Designing a minibinder against a cyanobacterial S1 RNA-binding domain-containing protein

The surface this binder covers runs across the strands and loops of an S1 RNA-binding domain-containing protein from Cyanophyceae and onto a helix near its C-terminus. It mixes aromatic side chains with acidic and basic ones.

Target sequence: MKTLKLGQLVDGTIRGIKPYGVLVDIGGYYALFHINPISQLAINHREEVFQVDDWIRAMIVWIDVEKGRVSLSTSDLETEPGDMLRDPLGVYEKAEEMADEYYQKVLSKQEAE

Starting binder, 77 residues: GLDFFTITKKEDGTFTAYGQKKNSTKKHYLDVEVLKQTDTILLVRLTDQEDGKTYEAEFFFDPEFNDYMFVPAVQIQ

Backbone model:
């Protein structure tokens, strides 16, 4: 069984639009976009961005081992606020670089403490 | 503050809860006070057992998972 980690990029398929977020199948696990981590710009209607069966790429930002759940972010992968609205494929293309930069900042804050 | 909340309904009908910061797996256990409950919505006040900070949180009961799912609030300025 593959071990999931904070900061890891995953590919997935949208399985449902829920009142609490967007449900994503990431290869044997279900993950959740809460509404705010999709884009740095506010999104009122998730269905304007995602449709069921869409392919997505996102970064893991929360893991609950006890519940077997993870939460995803693409807002932390945007180079400009709102890129997920304008050009999601461009966000996915740069995602590895952006995730690496984000994760290095997280590690730097943890070491400074 | 805490960014993600998890709540579990026990067989005796009581709730347990914990919160976590983004990018952290450390659990902060929280006391639960039910403010409102319908068939699908659970609104609670959560109180951190160590520092006494309080949060109001909404959960949605999803029958597909037979469990309560945290509903993030939109930040209002």
């Amino acid at each position: 069984m593959k071990t999931l980690k904070l900061g890891q990029l995953v590919d997935g398929t949208i399985r449902g639009i829920k009142p609490y977020g967007v449900l994503v199948d990431i290869g044997g696990y279900y993950a959740l976009f809460h509404i705010n981590p999709i884009s740095q710009l506010a999104i009122n209607h998730r269905e304007e961005v995602f449709q069921v069966d869409d392919w997505i790429r996102a970064m893991i930002v929360w893991i609950d081992v006890e519940k077997g759940r993870v939460s995803l972010s693409t807002s932390d992968l945007e180079t400009e606020p709102g890129d997920m609205l304008r050009d999601p494929l461009g966000v996915y293309e740069k995602a590895e670089e952006m995730a690496d930069e984000y994760y290095q900042k997280v590690l730097s804050k943890q070491e400074a403490e | 503050g805490l960014d993600f909340f998890t709540i579990t309904k026990k067989e005796d009908g009581t709730f347990t809860a914990y919160g976590q910061k983004k990018n952290s797996t450390k659990k902060h256990y929280l006391d639960v006070e039910v403010l409102k409950q319908t068939d699908t919505i659970l609104l609670v006040r959560l109180t951190d057992q160590e520092d006494g900070k309080t949060y109001e949180a909404e959960f949605f009961f999803d029958p597909e998972f037979n469990d309560y799912m945290f509903v993030p609030a939109v930040q209002i300025q």

All structures and binding outcomes here are computed predictions, with no measurements behind them.

Suppose we keep only mutants predicted to bind better: does the binder mutant Phe5Tyr + Ile7Leu + Lys22Arg + Asn23Asp qualify? It does; predicted binding goes up. Binder Leu7 gains a backbone hydrogen bond to target Lys67, and Arg22 retains the salt bridge to target Asp76. Asp23 trades contacts with target Val61, Tyr102 and Val106 for one with Lys109. No substitution can be credited alone, and all four enter the best design so far, on which each new mutant is built.

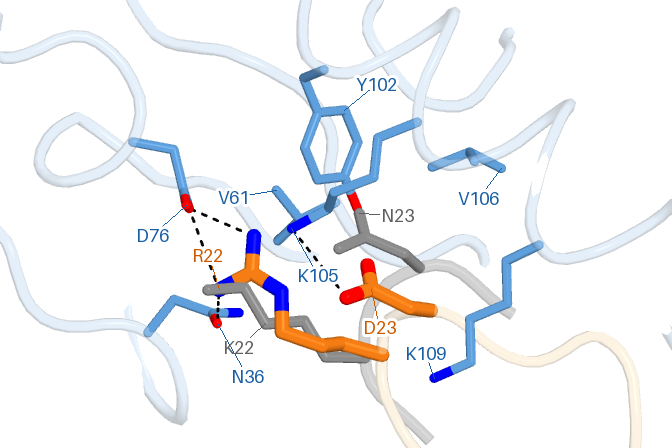
Asn23Asp and Lys22Arg near target Val61, Asp76, Tyr102 and Lys109, with the old binder overlaid on the new pose, old side chains gray, new ones orange and target residues blue. In every panel, a dashed line is a polar contact in that particular model; only those that persist from model to model count as bonds in the text.

Will the target be bound less tightly after Phe4His + Glu64Lys + Gln77Lys? Yes, less tightly, by prediction. His4 hydrogen-bonds to target His34 but gives up the phenylalanine's contacts with target Val61 and Ser71. Reversing the charge at binder position 64 removes a salt bridge to target Lys18, while Lys77 only grazes the target. Either loss could be responsible, and the mutant is dropped.

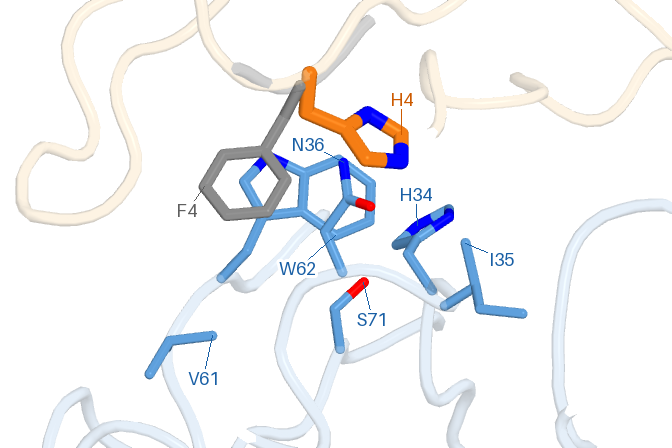
Phe4His beside target His34, Val61, Trp62 and Ser71.

How does Thr6Ser affect the favourability of binding? It goes up in the model, and Ser6 is carried forward. Serine keeps the hydrogen bond to target Asp64 and now rests against target Trp62, although binder Thr8 loses its hydrogen bond to target Lys67. Removing the methyl group may let the binder's first strand fit more closely.

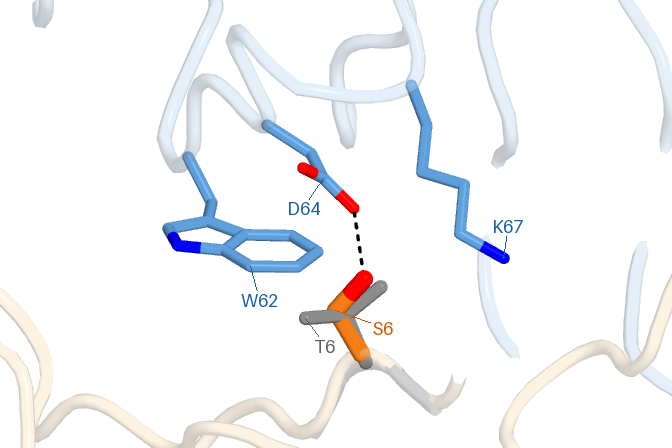
Thr6Ser with target Trp62, Asp64 and Lys67.

Does Leu7Arg + Thr25Asp + Phe60Pro + Phe65Glu lose or gain affinity relative to the best design so far? It loses a great deal of predicted affinity and is discarded. The mutant cannot be placed reliably on the target, so only the old contacts offer clues. Binder Phe60 lay against target Pro19 and Tyr20, and Phe65 against target Leu23. Proline may disrupt the strand, and glutamate puts a charge at a nonpolar contact. Arg7 near target Lys67 and Asp25 near target Glu113 could also bring like charges together.

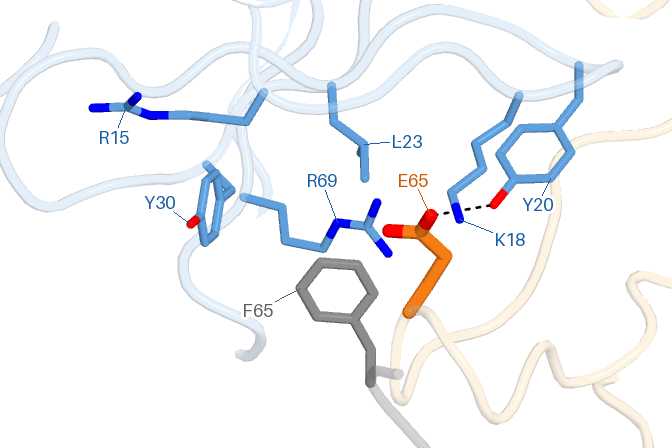
Phe65Glu with target Lys18, Tyr20, Leu23, Tyr30 and Arg69.

If only improvements earn a place, does Asp23Phe + Asp31Asn + Pro72Ser qualify? It does; computed binding rises, and all three substitutions stay. In its loop, Phe23 forfeits a hydrogen bond but lies along the target helix against Tyr102, Val106, Lys109 and now Lys105. A ring plausibly suits these nonpolar groups and lysine stems. Binder position 31 remains out of contact and Ser72 lets go of target His34, though either might contribute indirectly.

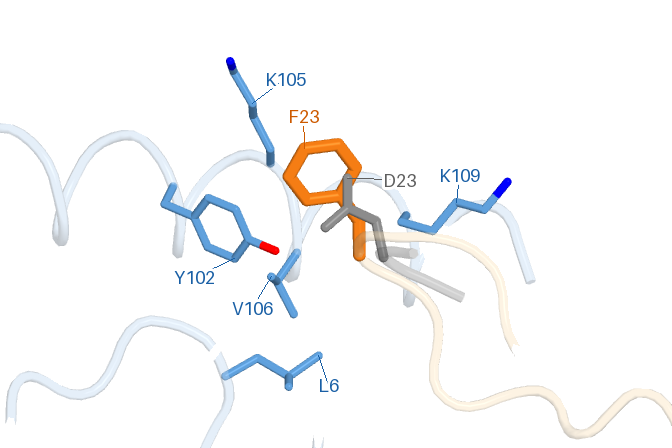
Asp23Phe beside target Tyr102, Lys105, Val106 and Lys109.

Is the target held less tightly after Leu7Ile + Arg22Gln + Phe23Tyr + Lys26Ser? No, about equally tightly in the model, so nothing is adopted. Ile7 keeps the backbone bond to target Lys67, and Tyr23 covers the same helix residues as phenylalanine. Gln22 replaces the salt bridge with hydrogen bonds to target Asp76 and Tyr102, which may be an even trade. Binder position 26 stays peripheral.

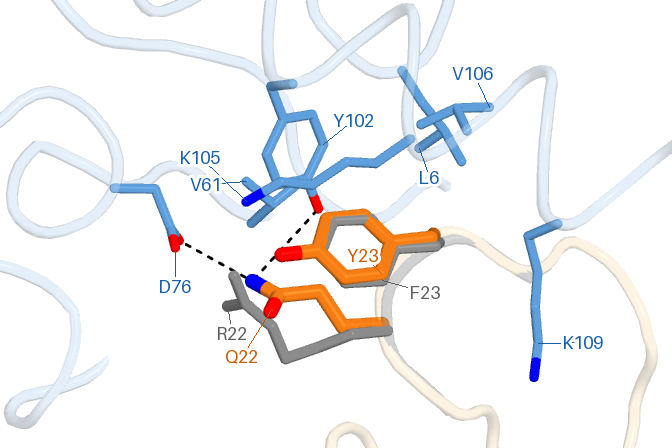
Phe23Tyr and Arg22Gln with target Asp76, Tyr102, Lys105, Val106 and Lys109.

What does Gln37Lys + Thr54Val + Glu56Asp do to the favourability of binding? It is predicted to be essentially unaffected. None of these strand positions makes lasting contact with the target before or after, and the substitutions are not kept.

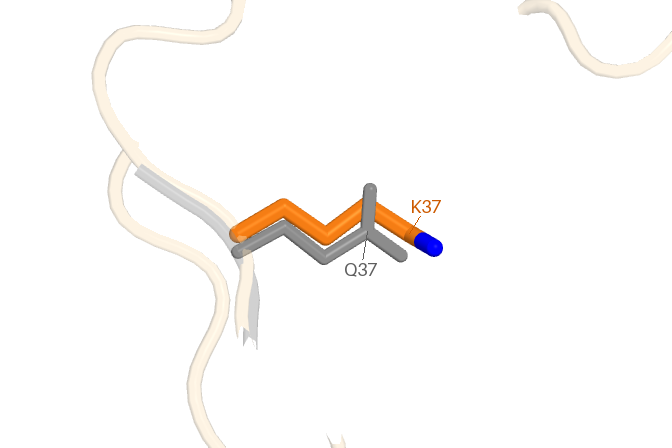
Gln37Lys, with no target residue close enough to draw.

Is affinity lost or gained with Phe4Met + Tyr5Trp + Thr8Ile + Phe70His? Predicted affinity falls sharply, and the mutant is rejected. Met4 still touches target Trp62 but no longer Val61, and binder Ser6 and Tyr18 both come away from that tryptophan. His70 adds hydrogen bonds to target His34, while Trp5 and Ile8 make little or no contact. Looser packing around target Trp62 is a plausible cause, though no single substitution can be blamed.

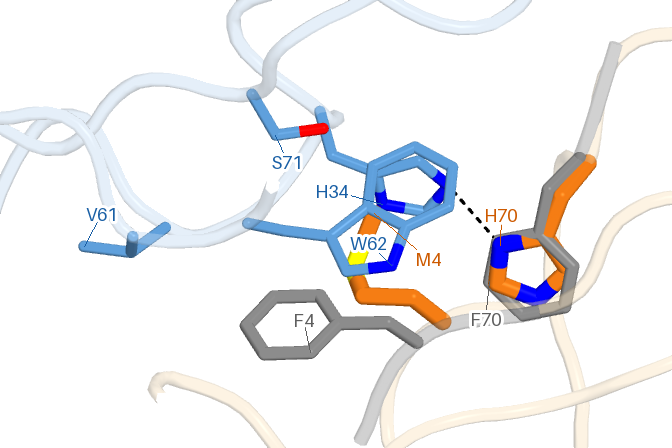
Phe4Met and Phe70His with target His34, Val61, Trp62 and Ser71.

With a budget only for better binders, does Gln37Lys + Glu56Asp + Phe70Tyr qualify? It doesn't; predicted binding is flat. Tyr70, in the binder's last strand, leans on target His34 as phenylalanine does, and its hydroxyl finds no partner on the target. The other two positions remain off the interface.

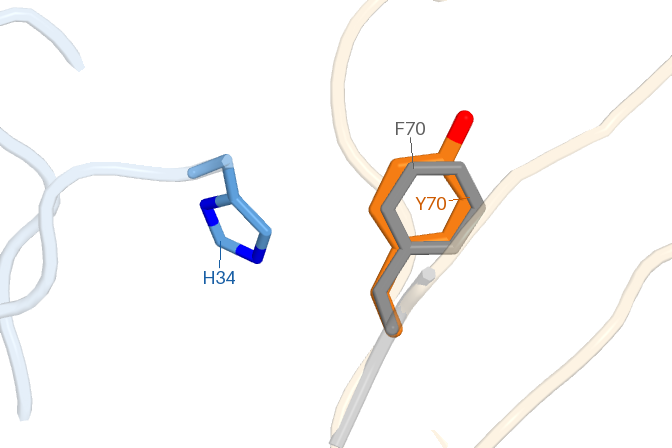
Phe70Tyr beside target His34.

Will Tyr5Phe + Lys26Val + Tyr68Val + Met69Leu loosen the hold on the target? Yes, modelled binding is much weaker, and the mutant is set aside. Leu69 preserves methionine's contacts with target Tyr20 and Arg69, but Val68 loses a backbone hydrogen bond to target Lys67. That bond also vanishes in mutants with unchanged predicted binding, so it is unlikely to be the whole story. Binder Tyr18 leaves target Trp62 and binder Phe23 leaves target Lys105, suggesting a wider shift in fit.

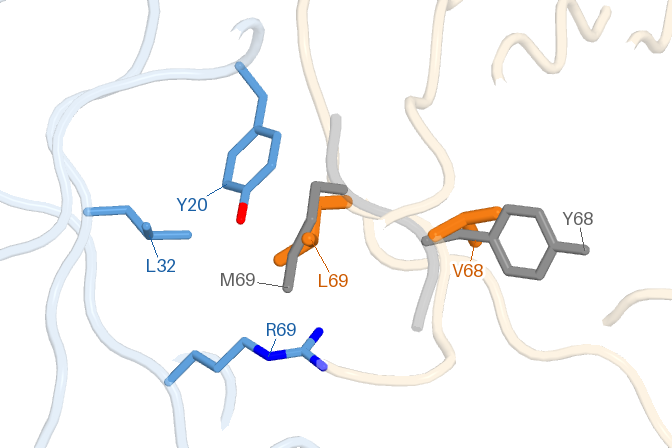
Met69Leu and Tyr68Val near target Tyr20, Leu32 and Arg69.

How does the favourability of binding respond to Ser6Thr + Leu7Ile + Arg22Lys? It goes down steeply in the prediction, so these starting residues are not restored. Thr6 keeps its hydrogen bond to target Asp64 but sits against target Lys67 instead of Trp62, and binder Tyr18 also loses the tryptophan. Ile7 lacks the backbone bond to target Lys67, while Lys22 still pairs with target Asp76. This agrees with the earlier advantage of serine, although the other substitutions may share the cost.

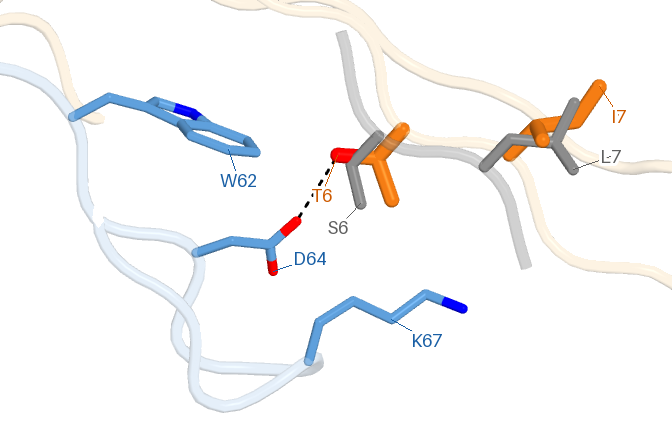
Ser6Thr and Leu7Ile with target Trp62, Asp64 and Lys67.

Does Leu7Ile + Arg22Lys + Phe23Asn gain or lose affinity against the best design so far? It loses predicted affinity and is not retained. Ile7 and Lys22 preserve the bonds to target Lys67 and Asp76. Asn23 hydrogen-bonds to target Tyr102 but no longer reaches Lys105 or Lys109, so reduced coverage of the helix seems the likeliest explanation.

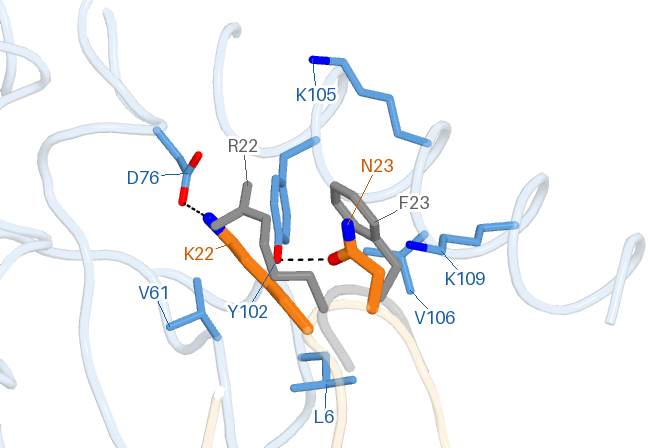
Phe23Asn and Arg22Lys with target Asp76, Tyr102, Lys105, Val106 and Lys109.

Does Val71Phe qualify as an improvement? It doesn't; computed binding stays level, and valine remains. In the last strand, valine only brushes target Tyr20 and Ile35, whereas the larger ring settles against target Pro19 and Tyr20. The contacts do not explain why this brings no benefit.

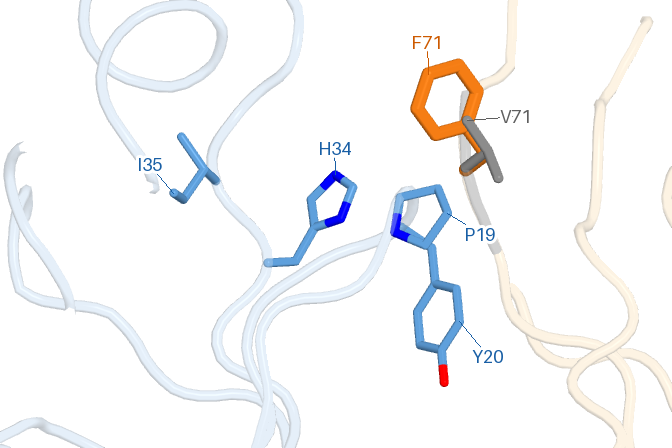
Val71Phe near target Pro19, Tyr20, His34 and Ile35.

Will the target be bound less tightly after Gln77Asn? No, it is expected to be bound about as tightly. Neither amide at the binder's C-terminus holds on to the target, and glutamine stays.

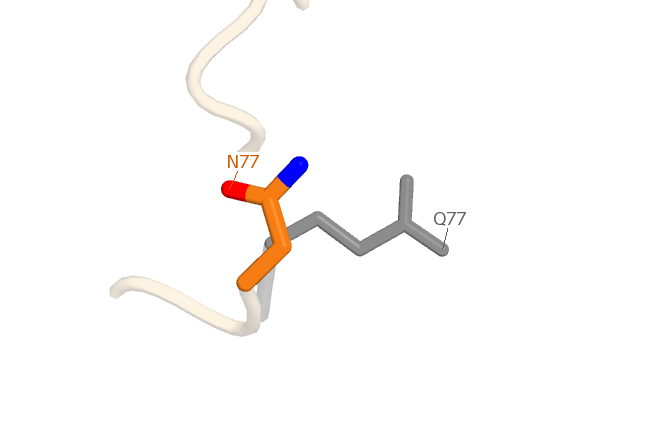
Gln77Asn, with no target residue near enough to show.

How is the favourability of binding affected by Tyr5Phe + Lys27Arg + Asp62Glu + Asp67Glu? It hardly moves in the model, and the design is left as it is. Each charge is conserved: Arg27 pairs with target Glu66, Glu62 with target Lys18, and Glu67 with target Arg69, though no longer with target Lys67. These sites appear to tolerate a longer side chain of the same charge.

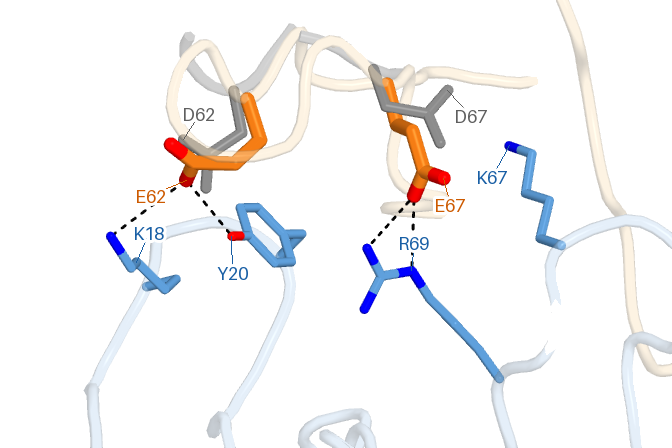
Asp62Glu and Asp67Glu with target Lys18, Tyr20, Lys67 and Arg69.

Does affinity rise or fall with Tyr5Phe + Leu7Ile + Phe23Asn? Predicted affinity falls a long way, and the mutant is dropped. Asn23 hydrogen-bonds to target Tyr102 and the Val61 backbone, but the ring's packing along the helix is gone. Binder Ser24 also releases target Lys109 and Glu113, and binder Tyr18 leaves target Trp62. Phe5 and Ile7 have each appeared in neutral mutants, so suspicion falls on Asn23, without proof.

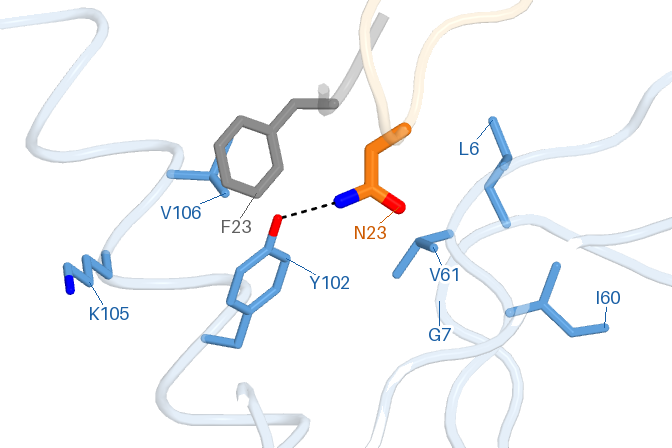
Phe23Asn among target Val61, Tyr102, Lys105 and Val106.

If a mutant must improve binding to be kept, does Phe60Asp qualify? It doesn't; predicted binding is about the same. Phenylalanine lies against target Pro19 and Tyr20, which aspartate only skims. This packing therefore seems dispensable, and its loss alone probably does not account for the earlier result with the mutant containing Phe60Pro.

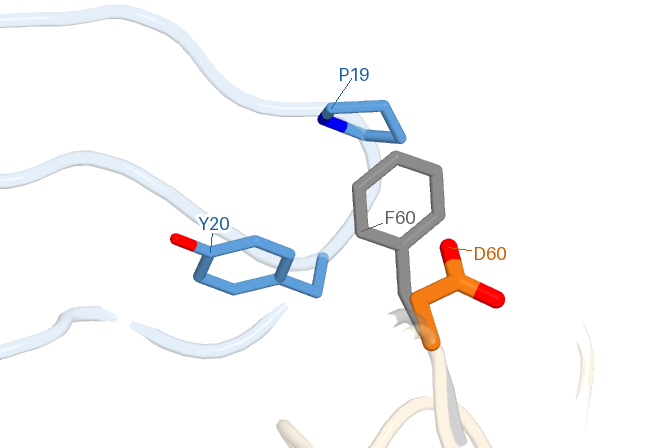
Phe60Asp beside target Pro19 and Tyr20.

Does Thr54Val weaken the hold on the target? No, modelled binding is about equal, and threonine stays. Both side chains suit a strand, and neither makes lasting contact with the target.

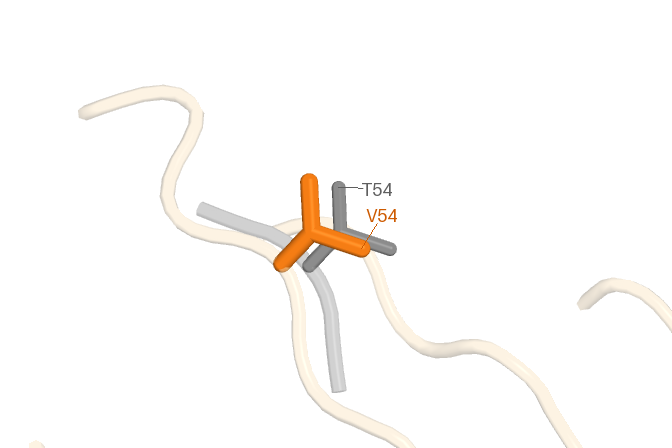
Thr54Val, with no target residue within drawing range.

The best design overall carries Phe5Tyr + Thr6Ser + Ile7Leu + Lys22Arg + Asn23Phe + Asp31Asn + Pro72Ser. It is predicted to bind far better than the start, with a confidently modelled interface.

Final binder: GLDFYSLTKKEDGTFTAYGQKRFSTKKHYLNVEVLKQTDTILLVRLTDQEDGKTYEAEFFFDPEFNDYMFVSAVQIQ

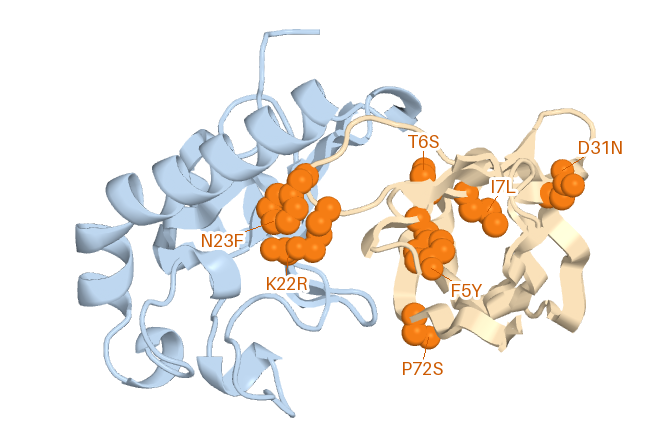
The whole final complex, with the target pale blue, the binder pale orange and side chains that differ from the start as orange spheres.

The predictions favor a binder that packs closely around target Trp62, using Phe4, Ser6, Tyr18 and Gln20, with Ser6 and Tyr18 also hydrogen-bonding to target Asp64. The small serine at position 6 is the only gain traced to a single substitution. They also favor an aromatic ring, phenylalanine or tyrosine, at binder position 23 against the target helix from Tyr102 to Lys109, though that evidence comes from combined substitutions.

Around these patches, the favored designs match the target's charges. Binder positions 62, 64 and 67 carry acids facing target Lys18, Lys67 and Arg69, position 27 carries a base for target Glu66, and position 22 offers arginine or glutamine to target Asp76. They retain binder Phe65, Tyr68 and Met69, and phenylalanine or tyrosine at 70, while positions 37, 54, 56, 60 and 71 tolerate some change. The predictions argue against threonine at 6 and, less directly, against asparagine at 23, replacing Phe4, reversing the charge at 64 or putting proline in a strand. Extra hydrogen bonds do not appear to make up for lost packing at target Trp62 or along the helix.